Interviewer: A tyrosine in a loop between a helix and a strand marks this site, offering both an aromatic ring and backbone groups for hydrogen bonding. It belongs to an SH3 domain-containing protein from Shimazuella.

The target sequence is MKKRLSITAMFTLVLTLFGFTSQAFAYQLYEVVTSTSGNYIYVRDYPSTSTGTVIGKVYDGQVVSYRCYTTGTTVSGYFGTSNIWDKIYLGKDHAGVSIYGYVSDTYIYTGSDSGSGLPCR

The starting minibinder, 80 residues long, is QQKVLDAIPKELFKDPEFQEAGSVTILYQMKNHKGEDQYFVLRVKNGGDDQKLIKITKEELELYKSDPEAAAELFTEKLQ

How does the binder sit?

Designer: Every structure and outcome here is a prediction, with no binding measurements behind it. That tyrosine is target Y27. Binder strands lie across it and target L29 and V63, with polar contacts on either side.

Interviewer: Take the binder substitutions Y28→D/L42→I. Y28 hydrogen-bonds to the backbone of target Y27 and rests on target L29, while L42 lies against target Y27.

Designer: This mutant is expected to hurt. The binder shifts, D28 only grazes target L29, and I42 has no lasting contact. Aspartate probably lacks the reach and nonpolar surface of tyrosine, though either substitution could be responsible.

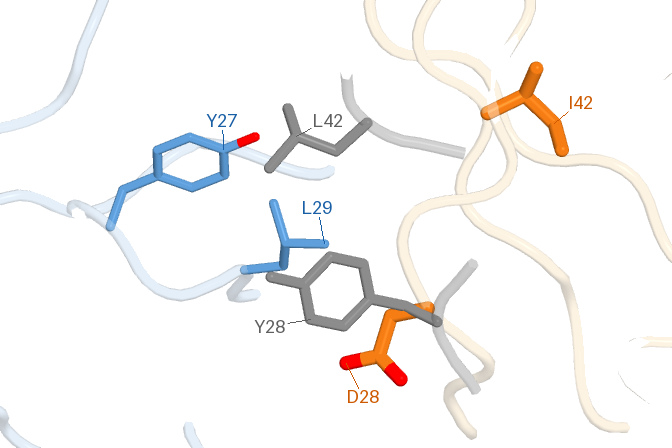
Y28→D/L42→I near target Y27 and L29, with old side chains gray, new ones orange and target residues blue. These views use one predicted model apiece and draw its polar contacts as dashes; a bond that most other predictions lack is treated as absent in the text.

Interviewer: What about I26→Y/Y28→L/I54→V? Of these, only Y28 has steady contacts, with target Y27 and L29.

Designer: It is predicted to be harmful. The binder sits differently: Y26 brushes target Q23 and Y27, L28 brushes target L29, and V54 stays clear. Leucine cannot make the tyrosine's hydrogen bond, which may contribute.

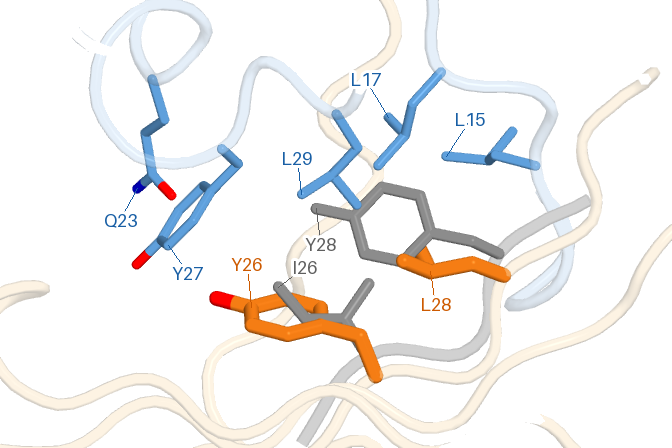
Y28→L/I26→Y near target Q23, Y27 and L29, with the old binder laid onto the new pose.

Interviewer: And D6→E/A7→V/V24→L, where none of the old residues steadily touches the target?

Designer: These are expected to help, and the mutant becomes the best design so far. L24 reaches target Q23, V7 skims target A24, and E6 stays clear. Larger nonpolar side chains plausibly fill space beside the target's helix, but none is tested alone.

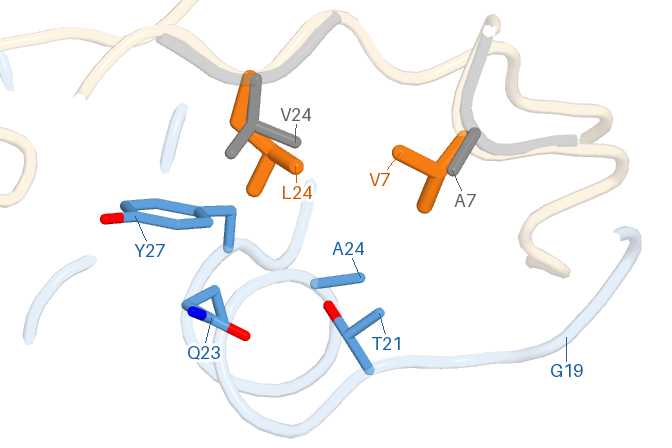
V24→L/A7→V near target Q23, A24 and Y27, with the old binder laid onto the new pose.

Interviewer: Building on that, consider Y28→A/G48→S. Y28 still meets target Y27 and L29, and the backbone of loop residue G48 bonds to target Y27.

Designer: The pair is expected to hurt badly. S48 keeps its bond, but A28 loses contact, and the shifted binder gives up bonds to target G111, S98 and Y89. Removing the ring likely takes away an anchor.

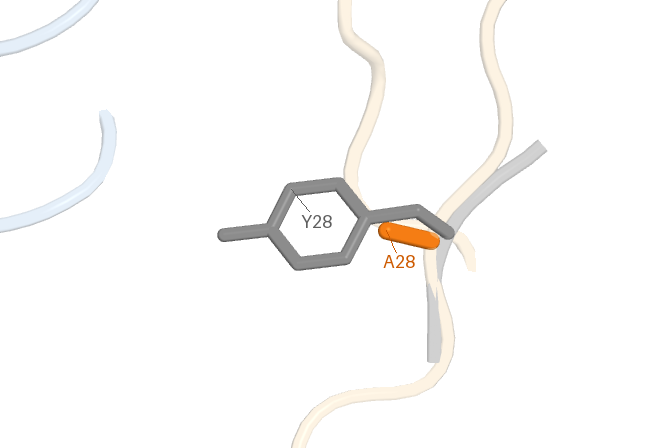
Y28→A, with the old binder laid onto the new pose and no target residue close enough to draw.

Interviewer: How does M30→Q/D49→Y fare? M30 sits on target V63. D49 forms a salt bridge with target R67 and hydrogen bonds with target S98 and Y100.

Designer: It is predicted to be harmful. Q30 trades its packing for a bond to the backbone of target L29. Y49 still engages target R67 and S98, but without the charge pairing or the bond to target Y100. The pose shifts too, so the cause is uncertain.

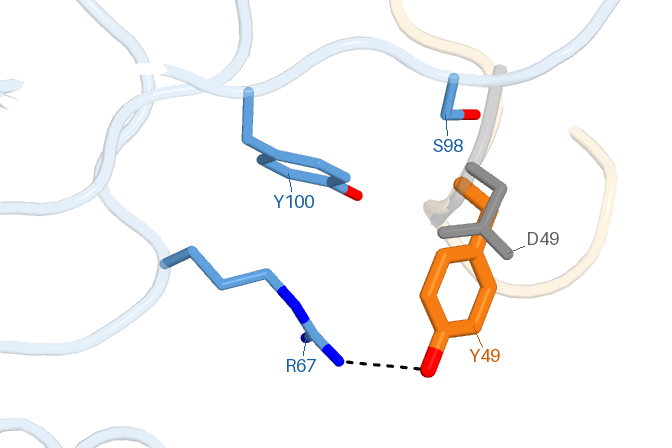
D49→Y with target R67, S98 and Y100.

Interviewer: Then E6→K/G47→T/Q51→N? E6 has no steady contact and G47 grazes target Y27. Q51, on the fourth strand, bonds to target S65 and lies on target Y89, bonding to it through the backbone.

Designer: This is predicted to be very harmful, and no reliable binding arrangement emerges. Asparagine may be too short to reach target S65, but there are no contacts to check that against.

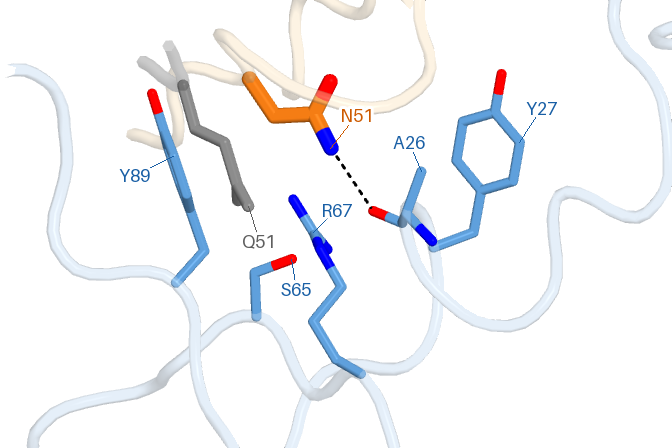
Q51→N with target Y27, S65, R67 and Y89.

Interviewer: In K31→S/L42→I, the old K31 lightly touches target Y109 and L42 lies on target Y27.

Designer: Expect this one to hurt. S31 keeps the light touch, while I42 leaves target Y27 and only brushes target S65. Although binder M30 gains packing, isoleucine's branch near the backbone seems a poorer fit than leucine.

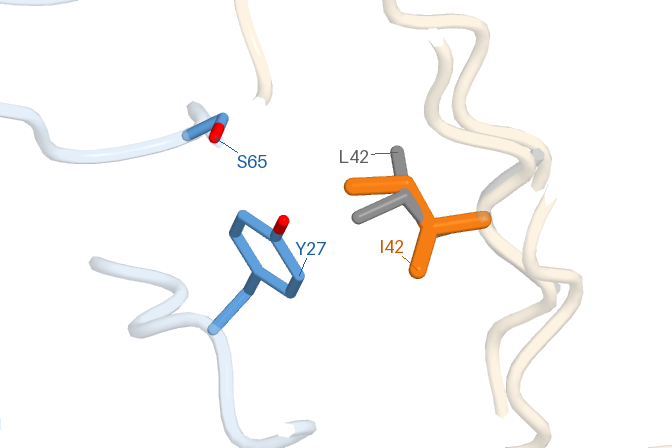
L42→I with target Y27 and S65.

Interviewer: What happens with Y28→V/Q51→F, replacing the tyrosine on target Y27 and L29 and the glutamine on target S65 and Y89?

Designer: They are expected to hurt severely. F51 lies against target L29, S65 and Y89, but its hydrogen bonds are gone, and V28 hardly reaches target L29. The binder shifts. Nonpolar bulk apparently cannot replace what these two residues provide.

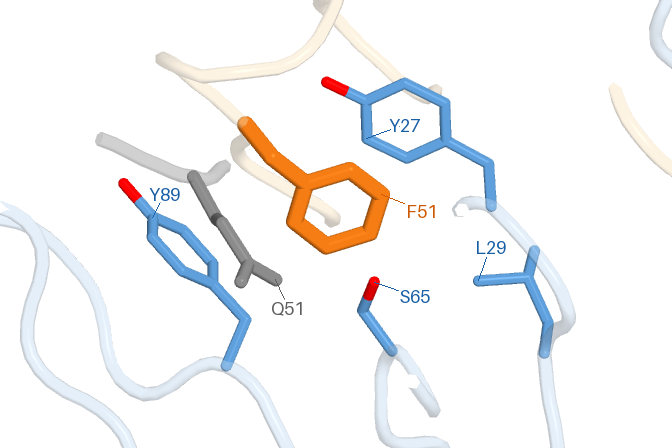
Q51→F with target Y27, L29, S65 and Y89.

Interviewer: Consider Q2→F/H33→K/Q51→L. Q2 meets target Q28 and L29, loop residue H33 bonds to target E31 and rests on target V33 and Y109, and Q51 meets target S65 and Y89.

Designer: The mutant is predicted to be highly harmful, with no dependable placement on the target. Three hydrogen-bonding residues change together, so none can be singled out.

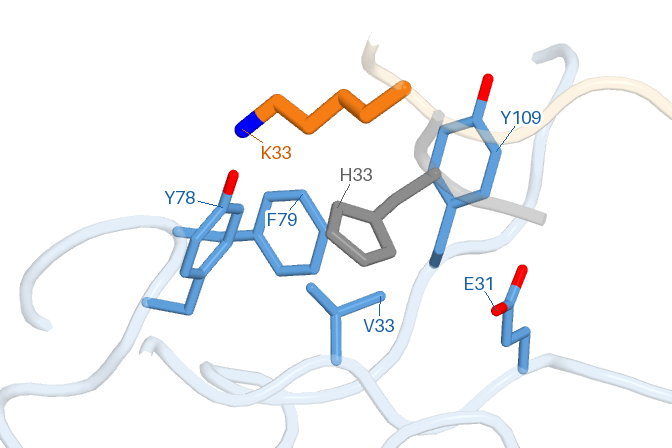
H33→K with target E31, V33, Y78 and Y109.

Interviewer: And V4→T/F18→L? V4 just skims target A24, and F18 has no steady contact.

Designer: This pair is predicted to be helpful and is carried forward as the best design so far. Neither new residue holds the target, but the pose shifts. Binder K3 now bonds to target Q28 and L29, and binder L5 settles on target A24, while earlier bonds from binder Q1 and Q2 go. The benefit looks indirect, perhaps through reseating the N-terminal segment.

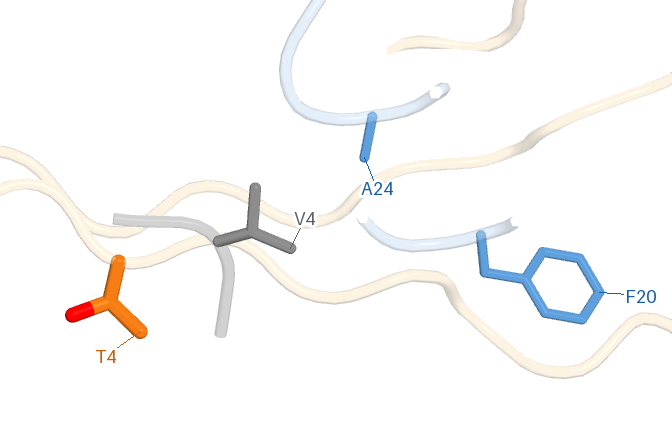
V4→T with target F20 and A24.

Interviewer: From there, take Q1→L/K31→V/N46→K. Q1 rests on target S112, K31 brushes target Y109, and N46 stays clear.

Designer: These are expected to hurt a great deal, leaving no trustworthy model of the complex. The few original contacts don't explain so large an effect.

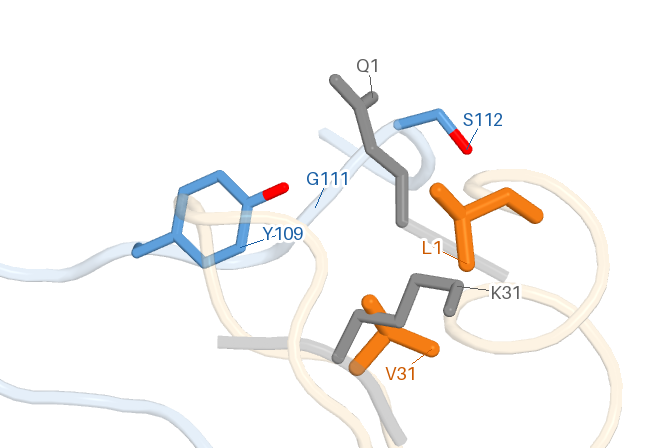
Q1→L/K31→V near target Y109, G111 and S112, with the mutant laid onto the earlier design's pose.

Interviewer: What of D49→N/L53→F? D49 engages target R67, S98 and Y100, and L53 covers target L29 and V63.

Designer: The combination is predicted to be harmful. N49 keeps only the backbone bond to target S98. F53 covers the same patch, but the binder shifts and its K3 and L5 lose their hold. The larger ring may displace it, though the lost charge could also matter.

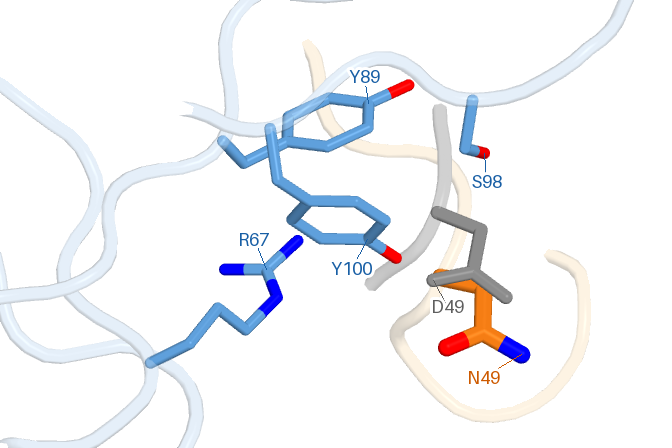
D49→N with target R67, Y89, S98 and Y100.

Interviewer: In Q38→K/Q51→K, the old Q38 grazes target V63 and Q51 meets target S65 and Y89.

Designer: Both together are expected to hurt greatly. K51 actually preserves the glutamine's contacts, so those don't account for it. K38 loses touch, and the shift costs contacts with target Q28 and A24. Extra positive charge near target R67 and K92 is a possible cause.

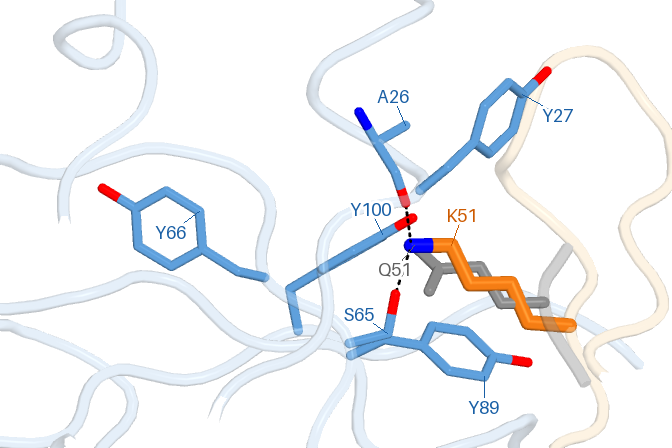
Q51→K with target Y27, S65, Y89 and Y100.

Interviewer: How about V7→A/L42→A/Q51→R? V7 now lies on target F20, L42 skims target Y27, L29 and S65, and Q51 holds target S65 and Y89.

Designer: This mutant is predicted to be very harmful, and its position on the target is unresolved. Trimming two nonpolar side chains while adding a long cation could spoil both packing and charge balance.

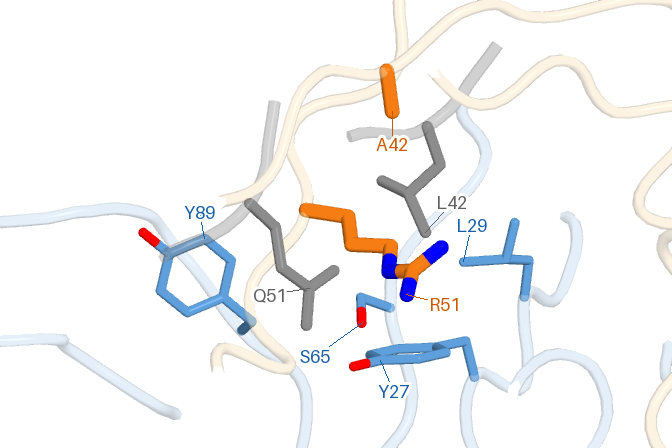
Q51→R/L42→A with target Y27, L29, S65 and Y89.

Interviewer: Take H33→I/D49→N. H33 meets target E31, V33 and Y109, and D49 meets target R67, S98 and Y100.

Designer: These are predicted to be harmless, with no clear gain, so the best design so far stands. I33 loses the side-chain bond to target E31 but keeps the backbone one and spreads onto target Y78 and F79. N49 hydrogen-bonds to all three partners. The salt bridge thus seems dispensable here, unless the added packing offsets its loss.

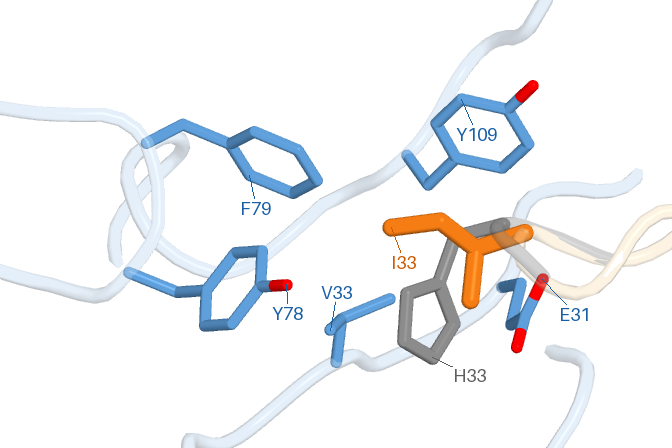
H33→I with target E31, V33, Y78, F79 and Y109.

Interviewer: And Y28→L/Q51→L, at the contacts with target Y27 and L29 and with target S65 and Y89?

Designer: That is expected to hurt substantially. The binder adopts another pose, with L28 scarcely on target L29 and L51 against target Y27 and Y89. Neither makes a hydrogen bond, and such bonds probably help set the orientation.

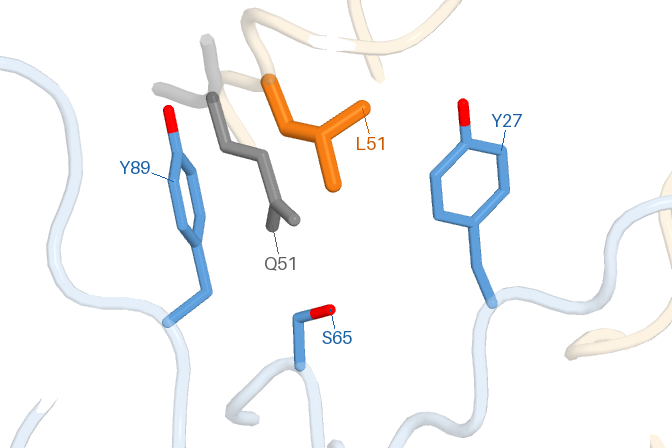
Q51→L with target Y27, S65 and Y89.

Interviewer: In N32→D/G48→L, the old N32 brushes target E31 and Y109, and the G48 backbone now bonds to target Y100.

Designer: The pair is predicted to be strongly harmful. D32 puts a negative charge beside target E31. L48 keeps its bond and adds packing on target Y27 and R67, but the binder shifts away from target Q23, A24 and Q28. Repulsion, or a loop that needs glycine's flexibility, could be the reason.

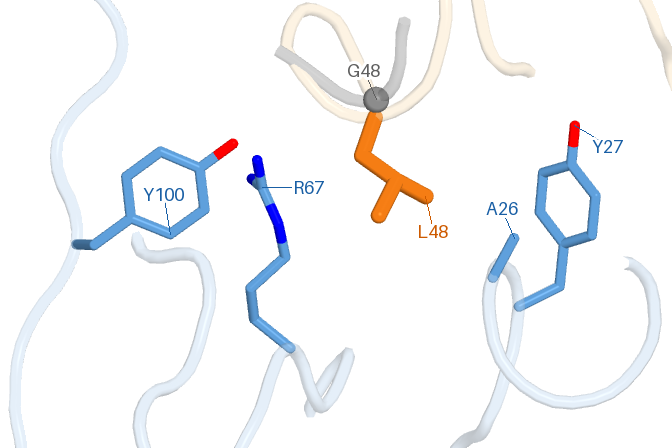
G48→L with target Y27, R67 and Y100.

Interviewer: What about L5→F/L24→I/M30→K? L5 sits on target A24, L24 on target F20, Q23 and Y27, and M30 on target L29.

Designer: They are expected to hurt. F5 extends to target F25 and K30 adds a bond to target L29, but I24 only skims target Q23, and binder K3 loses its bonds. Leucine's shape may suit position 24 better.

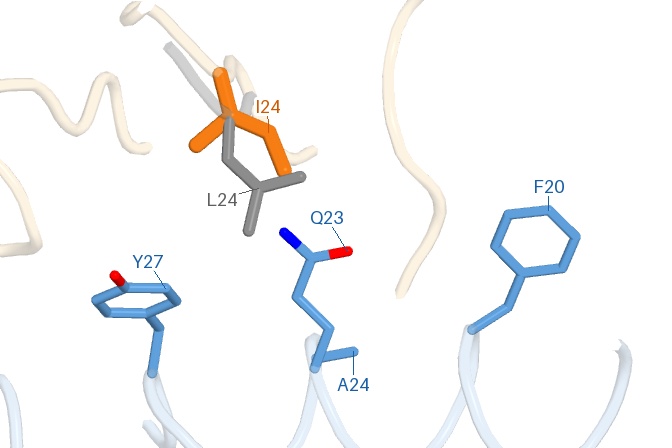
L24→I with target F20, Q23, A24 and Y27.

Interviewer: Consider L5→M/H33→N/L53→W. L5 touches target A24, H33 meets target E31, V33 and Y109, and L53 covers target L29 and V63.

Designer: This is predicted to be severely harmful. M5 moves to target F25, N33 keeps only part of the histidine's contacts, and W53 swaps target V63 for S65. The shifted binder loses bonds to target Y27, Y89 and Y100. As with phenylalanine, a ring at 53 may be too bulky.

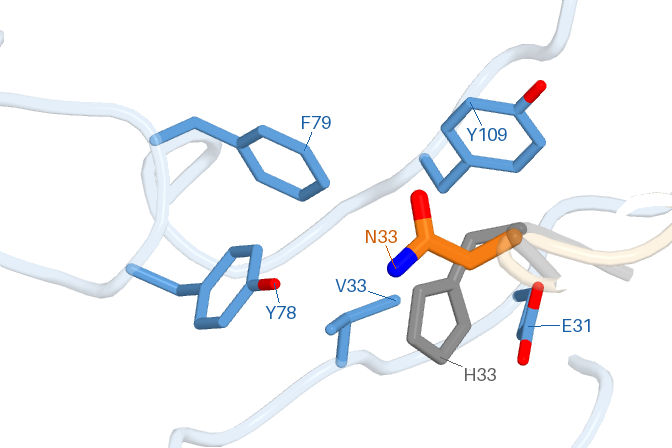
H33→N with target E31, V33, Y78 and Y109.

Interviewer: Which design comes out best overall?

Designer: The one carrying V4→T/D6→E/A7→V/F18→L/V24→L. Its modelled interface is confident, and it is predicted to be far better than the start.

Its sequence is QQKTLEVIPKELFKDPELQEAGSLTILYQMKNHKGEDQYFVLRVKNGGDDQKLIKITKEELELYKSDPEAAAELFTEKLQ

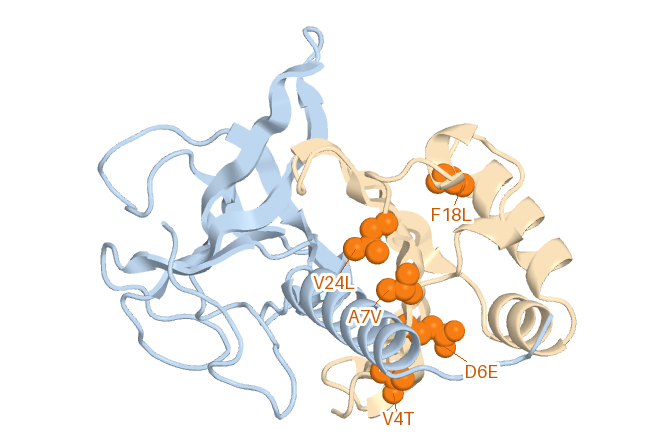
The final complex, with the target pale blue, the binder pale orange and side chains that differ from the start as orange spheres.

Interviewer: So what does this target want from a binder?

Designer: The predictions favor tyrosine at binder position 28, bridging target Y27 and L29, and glutamine at 51, against target S65 and Y89. Every mutant replacing either loses ground, though always alongside other substitutions.

They also favor nonpolar cover: binder F40 and L53 over target L29 and V63, binder V44 and L42 beside target Y27, and binder L5, V7 and L24 along the target's helix. At the edges, binder K3 bonds to target Q28 and L29, and binder D50 pairs with target K92. Position 49 suits a short hydrogen-bonding side chain, aspartate or possibly asparagine, and 33 accepts histidine or possibly isoleucine.

The predictions argue against isoleucine at 24 or 42, aromatics at 53, replacing glycine at 48, positive charge at 51, and an acid beside target E31.